# Fitting a nanobody to a helix of acids and leucines

How does a binder cover greasy side chains when carboxylates sit right beside them? Nonpolar groups favor burial, while burying a charge costs energy unless a partner compensates. That is the problem on this largely helical surface of a polymerase nucleotidyl transferase domain-containing protein from the Parcubacteria group. Every structure and binding outcome here comes from a prediction model, with nothing measured.

The target sequence: MSQLSKQDKNALDEFKKKLADSSKYDLPNLILFGSKARGNARKNSDLDLLIIFKKLTPQKRWLVSDLATEIFLEREIDISPHVYSKKEYEDFLKLQTPFTLSIKKEGITV

The starting nanobody: QVQLVESGGGLVQAGDSLRLSCAASGLTLSGFVLGWFRQAPGREREFVASIGRYAGYAYGTDSVKGRFAISRDNAKNTMYLQMNSLKPEDTAVYYCAAAGVTSSGGRTAYWGQGTQVTVSS

Backbone model:
């Protein structure tokens, strides 16, 4: 049900590859959410991406920020990263806000 | 006023090396992801190489891998592209660029005006 263009898929694949290369000891889970996961994205909508590390460090936050910015510069695709540790994400889901319920319903592991 | 100014382009022979420089004014490059792009006549602008802020990460497109190296000198507020083993197909206008995240969470990029590199056989 996702609405990913060819350019979106290429950007996401490159982001995943670079992230995996730099994080080989703690590979994160990636969940696409937002309008592109729902299939109702407007043109130029961001790629909203949850990035869940087993253990989170400031260096991992910086890495994600650099890689998203590099993809923007290289491909003009705007990845909007939302970074959590696994524990933070699990605790976040327990709050059962409209946002977390939307992720449970519509989020796509990528 | 933000300016990125490329220099070091020119006419060279296949197999030669060339070093492009890009000096910045009006912004501090250490806070930015930096990149080089090129555009040959009749073609779309093509990504060449980028370098990150934090992890020393550098990436080059497949056609230049092993031949070109991007670097930065934050003290001189300048970035570089070292181009080795040049081929005629590397002929293009080369642009430097810097990208960052704004305070509102969006992304912005600044571009140079370009420098011509011509590689004869």
């Amino acid at each position: 049900m996702s609405q990913l263009s060819k350019q979106d898929k290429n950007a996401l694949d490159e982001f995943k590859k670079k992230l995996a290369d730099s994080s080989k000891y703690d590979l994160p889970n990636l969940i696409l959410f937002g309008s592109k996961a729902r299939g109702n994205a407007r043109k130029n909508s961001d790629l909203d991406l949850l990035i869940i590390f087993k253990k989170l460090t400031p260096q991992k936050r910086w890495l994600v920020s650099d890689l998203a910015t590099e993809i923007f510069l290289e491909r003009e695709i705007d990845i909007s990263p939302h970074v959590y540790s696994k524990k933070e994400y699990e605790d976040f889901l327990k709050l059962q806000t409209p946002f977390t319920l939307s992720i449970k319903k519509e989020g796509i592991t990528v | 006023q933000v300016q990125l100014v490329e220099s070091g382009g020119g006419l060279v022979q296949a197999g030669d090396s060339l070093r492009l420089s890009c000096a910045a004014s009006g912004l501090t490059l250490s806070g930015f992801v930096l990149g080089w792009f090129r555009q040959a006549p009749g073609r779309e602008r093509e990504f060449v190489a980028s370098i990150g802020r934090y992890a020393g990460y550098a990436y080059g497109t497949d056609s230049v891998k092993g031949r070109f190296a991007i670097s930065r000198d934050n003290a001189k507020n300048t970035m570089y592209l070292q181009m080795n083993s040049l081929k005629p197909e590397d002929t293009a206008v080369y642009y430097c660029a810097a990208a960052g995240v704004t305070s509102s969470g969006g992304r912005t990029a600044y571009w140079g005006q370009g420098t011509q590199v011509t590689v004869s056989s």

Numbering runs sequentially along each chain, without an antibody scheme. Mutations are always in the nanobody, and each variant is compared with the parent sequence, the best design up to that point.

## 1. V33A

Q: The binder's V33, in CDR1, rests against target D66, T69 and E70. What happens with alanine?

A: The predicted loss is large, and the model cannot place the nanobody with confidence. Valine's branches probably supply close packing that alanine cannot reach.

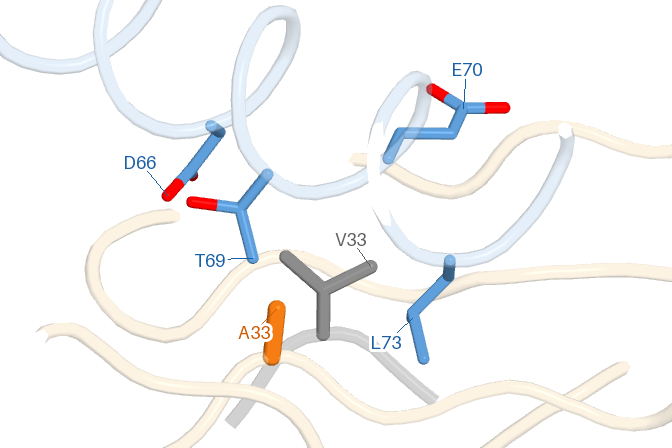
V33A beside target D66, T69, E70 and L73, with the old side chain gray, the new one orange and target residues blue. Only one of the repeated predictions is pictured each time, with dashes for its possible hydrogen bonds; only those that persist from model to model count as bonds in the text.

## 2. L34W/T108P

Q: Binder L34 in CDR1 grazes target L73, and T108 in CDR3 grazes target F72. How do tryptophan and proline fare?

A: The variant ranks far worse. W34 still only skims the target and P108 has no lasting contact, although binder V101 now meets target S65 and T69. The contacts do not explain the drop, and neither mutation can be singled out.

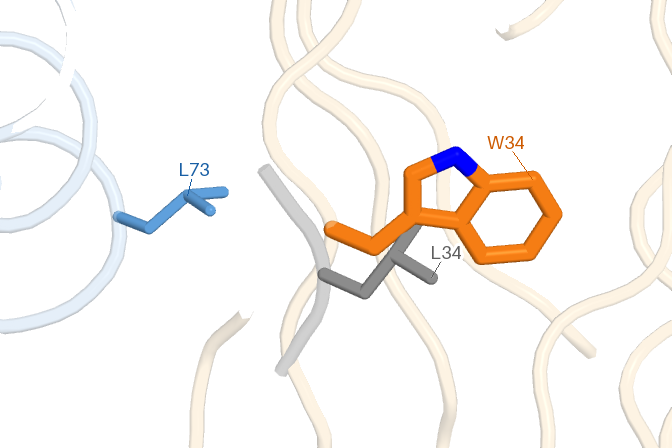
L34W near target L73.

## 3. Y59N/A99S/R107S

Q: Binder Y59 (CDR2) touches target K18, and A99 (CDR3) touches target L73. R107 (CDR3) lies along target A68, T69 and F72, forms a salt bridge with D78, and hydrogen-bonds to T69 and the I79 backbone. What if all three become small and polar?

A: This is predicted to weaken binding. N59 hydrogen-bonds to target E70, and S99 stays against L73. S107 touches target F72 and hydrogen-bonds to D78, but misses A68, T69 and I79. That shorter reach may contribute.

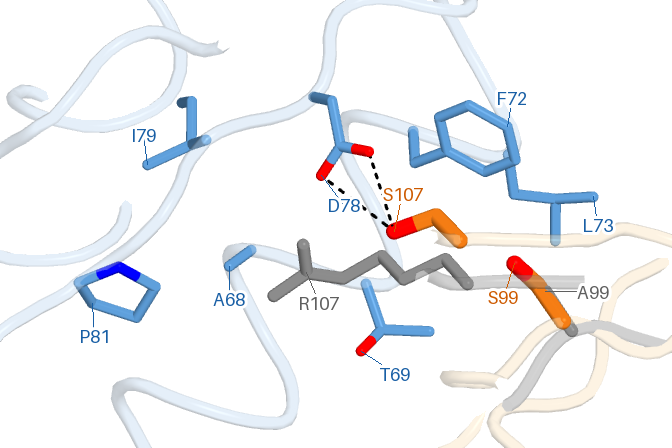
R107S and A99S with target A68, T69, F72, L73, D78, I79 and P81.

## 4. G52R/R107L/A109L

Q: Binder G52 (CDR2) brushes target D66, A109 (CDR3) brushes F72 and L73, and R107 spans from the target helix to the neighboring strand. What follows from this combination?

A: By the model, it is less likely to bind. R52 touches target D66 and L67, hydrogen-bonds to S22 and pairs with E70. L107 keeps only target F72, and L109 skims L73. The nanobody also shifts, losing framework contacts with target L73 and E74 while making others, so the cause is hard to assign.

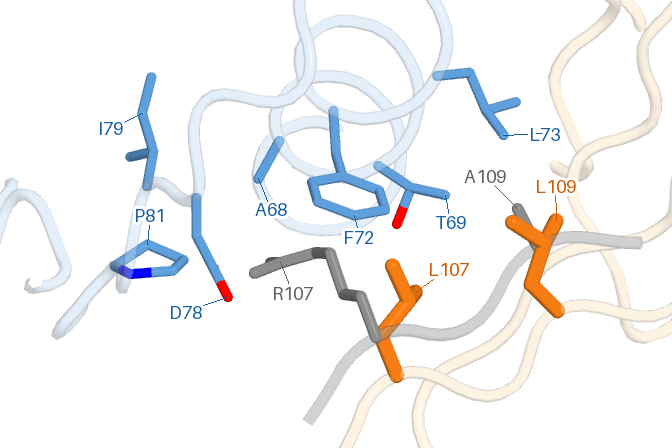
R107L and A109L with target A68, T69, F72, L73, D78, I79 and P81.

## 5. G52I/R107K

Q: Binder G52 hardly meets target D66, while R107 reaches D78 and I79. How do isoleucine and lysine compare?

A: The result is a predicted gain, and this becomes the parent sequence. I52 settles against target D66 and E70. K107 preserves arginine's contacts except the hydrogen bond to target T69, and binder Y54 moves from target W62 to L63. Filling the space beside glycine plausibly helps, though the mutations are not separated.

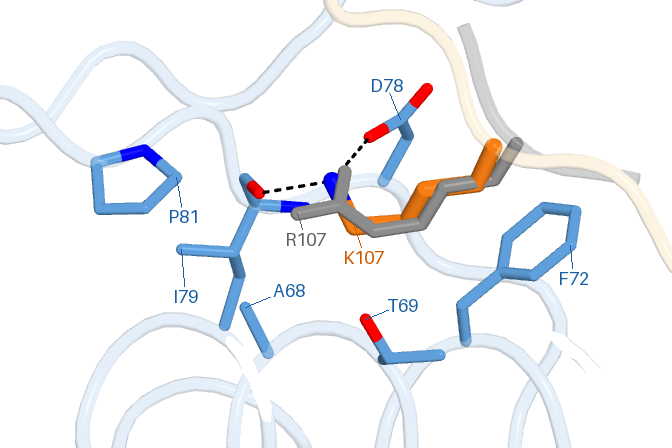
R107K with target A68, T69, F72, D78, I79 and P81.

## 6. I52K

Q: Binder I52 lies against two target acids, D66 and E70. What does a positive charge do here?

A: It is predicted to destabilize the complex. K52 keeps both contacts, reaches target L67 and forms a salt bridge with E70, while binder Y57 loses target S22. The ion pair may not repay the cost of stripping water from lysine.

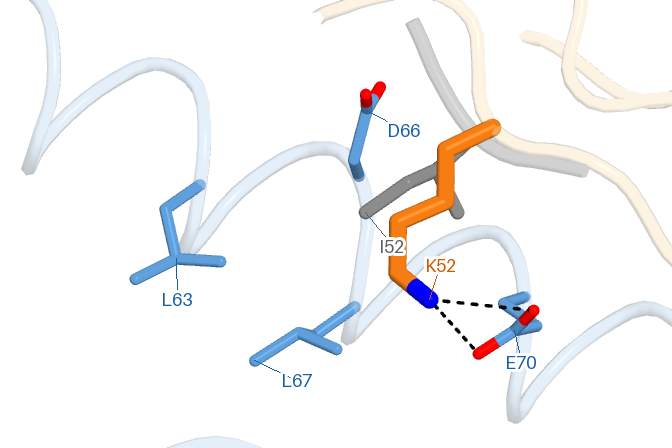
I52K among target L63, D66, L67 and E70.

## 7. A97Q

Q: Binder A97, at the base of CDR3, now only grazes target L73. How does glutamine fare?

A: It ranks far worse. Q97 adds no real contact, and binder K107 loses target A68, T69 and the I79 backbone. The longer side chain may push CDR3 out of position.

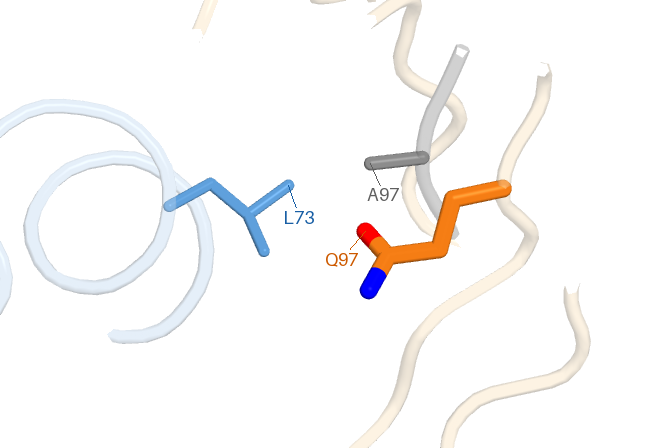
A97Q near target L73.

## 8. S50K

Q: Binder S50, in CDR2, touches and hydrogen-bonds to target E70. What about lysine?

A: The model predicts a large loss. K50 forms salt bridges with target E70 and E74, but approaches the positive target K18. Binder Y57 and Y59 lose target S22 and K18, respectively. Repulsion and crowding probably outweigh the new pairing.

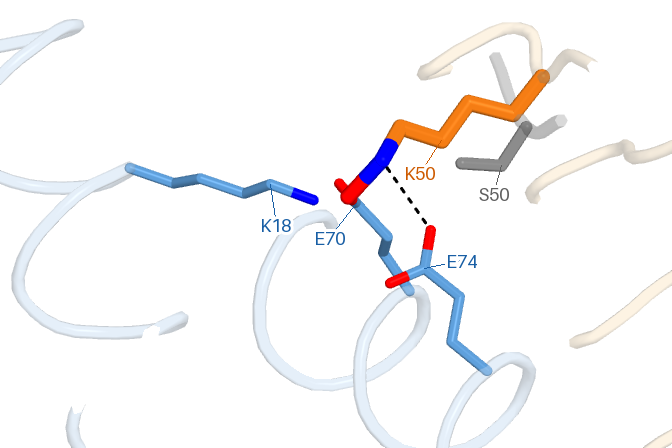
S50K with target K18, E70 and E74.

## 9. F32Y

Q: Binder F32, in CDR1, has no consistent target contact. Does adding a hydroxyl matter?

A: Predicted binding is essentially unchanged, so the parent sequence stays. Y32 also remains clear of the target, presumably leaving the hydroxyl nothing to contribute.

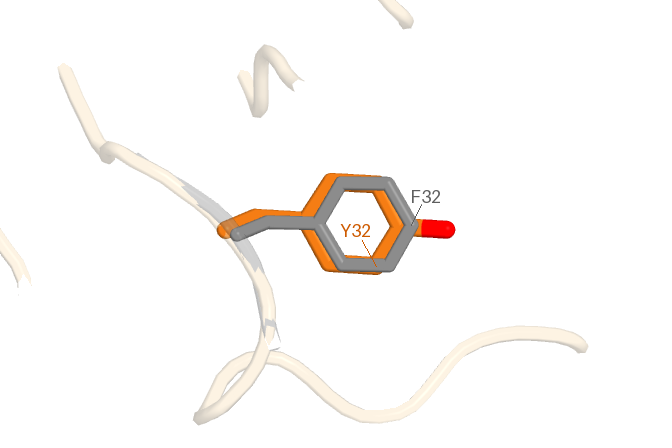
F32Y, with no target residue close enough to draw.

## 10. Y54F/A55G/K107Y

Q: In CDR2, binder Y54 touches target Q59 and L63 and makes a backbone hydrogen bond to D66, while A55 lacks a regular partner. K107 still pairs with target D78. What do these replacements do?

A: The variant ranks about level and is not kept. F54 retains tyrosine's contacts, and G55 makes none. Y107 lies along target A68, T69, F72 and D78 and keeps the I79 backbone bond, suggesting that aromatic packing can stand in for the salt bridge.

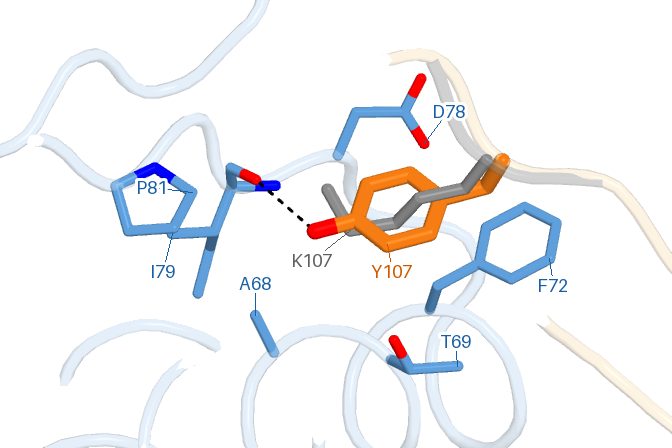
K107Y with target A68, T69, F72, D78, I79 and P81.

## 11. A58T

Q: Binder A58, in CDR2, has no persistent contact with the target. What does threonine change?

A: It is predicted to strengthen binding and joins the parent sequence. T58 has no target partner either, but neighboring Y59 now meets target E70. The effect may be indirect, perhaps through threonine's preference for an extended backbone.

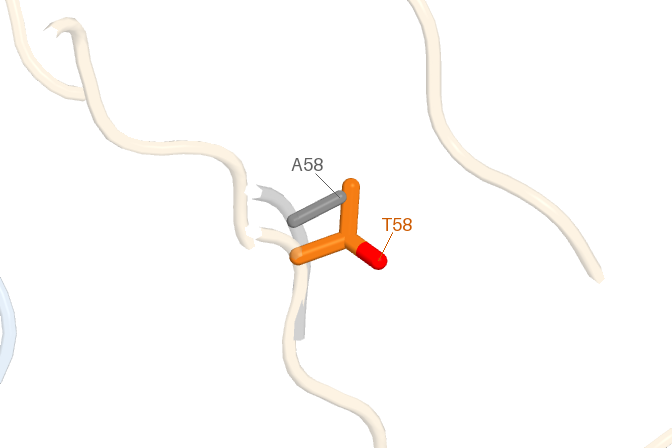
A58T, with no target residue near enough to show.

## 12. Y57T

Q: Binder Y57, in CDR2, leans on target S22. What happens with threonine?

A: The ranking hardly moves, and the parent sequence is retained. T57 loses the contact, which suggests that it contributes little.

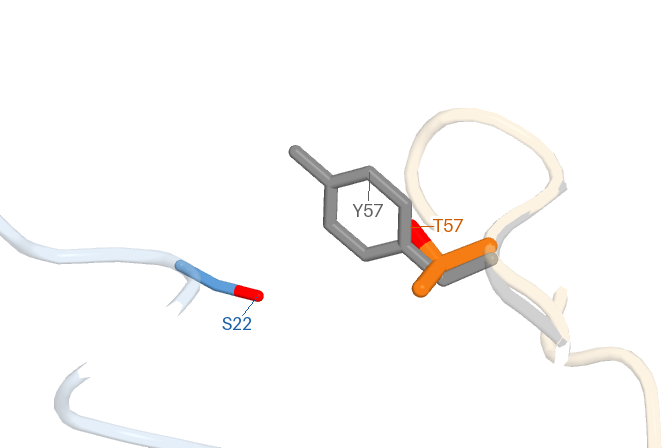
Y57T near target S22.

## 13. V33Y

Q: Binder V33 still sits against target D66, T69 and E70. How does a larger residue fare?

A: Tyrosine is predicted to weaken binding sharply. It keeps those contacts, adds target L73 and hydrogen-bonds to E70, but binder S50 and I52 lose their packing against E70. Together with the alanine result, this suggests a space sized for valine.

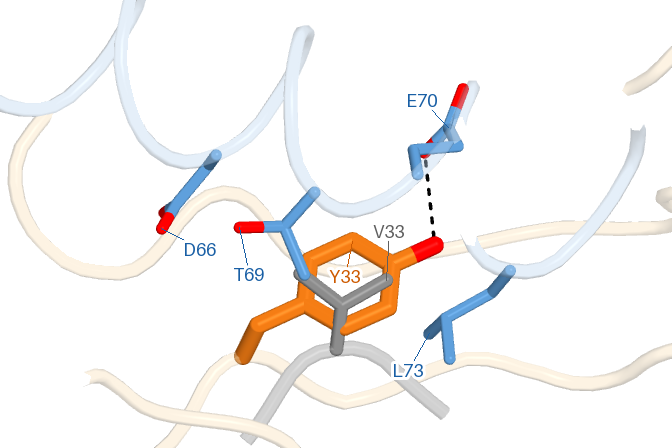
V33Y with target D66, T69, E70 and L73.

## 14. Y54N/T108V

Q: Binder Y54 now covers target Q59, W62 and L63, while T108 skims F72. What do asparagine and valine bring?

A: They bring a predicted loss. N54 keeps only the backbone bond to target D66, and V108 remains marginal. Losing the ring is the likelier cause, since the variant with F54 holds level, but this is not isolated.

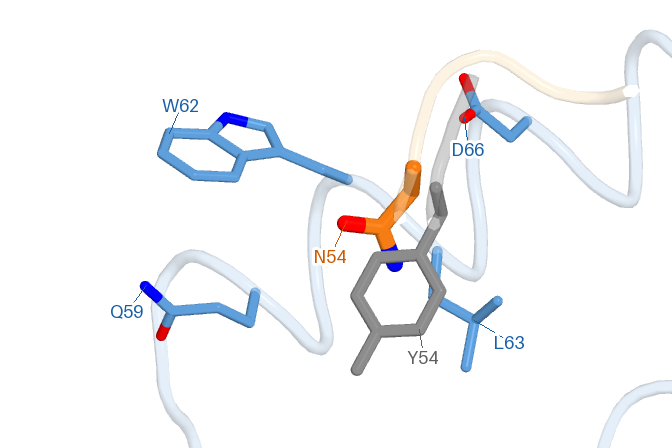
Y54N with target Q59, W62, L63 and D66.

## 15. G35R

Q: Binder G35, in CDR1, lightly brushes target L73, near the acids E70 and E74. What does arginine do?

A: The variant is far less likely to bind, by the model, which finds no reliable docking arrangement. There is probably too little room for so long a side chain.

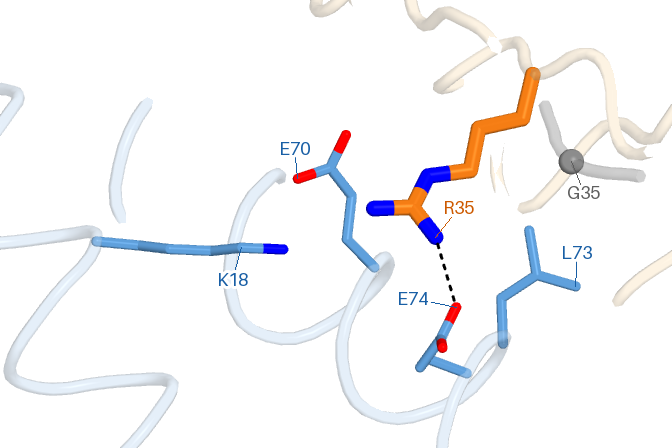
G35R with target K18, E70, L73 and E74.

## 16. I52L/A55G/K107Y

Q: Binder I52 touches target D66 and E70, A55 has no regular contact, and K107 links the target helix to D78 and I79. How does this set compare?

A: It is predicted to stabilize the complex and becomes the parent sequence. L52 adds target L67, G55 stays clear, and Y107 again covers A68, T69, F72 and D78 while bonding to the I79 backbone. Binder Y57 takes over target L63 from Y54, and A99 gains target F72. Leucine is a plausible contributor, because the other two mutations appear in the neutral variant 10, although that background differs.

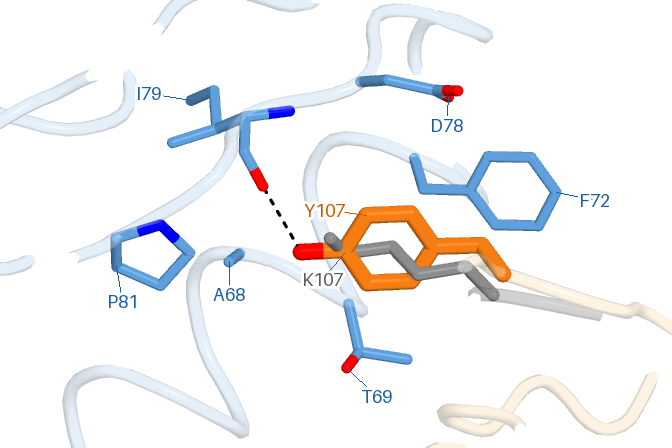
K107Y against target A68, T69, F72, D78, I79 and P81.

## The resulting design

The best design carries G52L/A55G/A58T/R107Y. It ranks far better than the start, with a confidently predicted interface.

Its sequence: QVQLVESGGGLVQAGDSLRLSCAASGLTLSGFVLGWFRQAPGREREFVASILRYGGYTYGTDSVKGRFAISRDNAKNTMYLQMNSLKPEDTAVYYCAAAGVTSSGGYTAYWGQGTQVTVSS

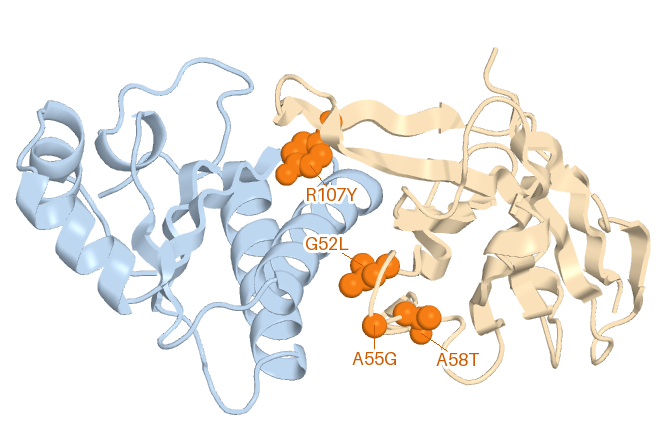
The final complex, with the target pale blue, the binder pale orange and side chains that differ from the start as orange spheres.

## What this target wants

The predictions favor close, mostly uncharged packing along the target helix. Around target D66, L67, T69 and E70, that means valine at binder position 33, a small hydrogen-bonding serine at 50, and leucine or isoleucine at 52. Binder R53 supplies a salt bridge to target D66, though it is never varied.

At one end, an aromatic residue at binder 54 appears suited to target W62 and L63. At the other, binder F37, A99 and W111 surround target L73. Binder 107 seems to need reach more than charge: arginine, lysine and tyrosine all lie along target T69 and F72 and bond to the I79 backbone. Threonine is favored at binder 58 despite making no direct contact.

The predictions argue against shrinking or enlarging binder V33, placing long side chains at 35 or 97, and adding lysine at 50 or 52. On this acidic surface, a new salt bridge is no substitute for a side chain that fits.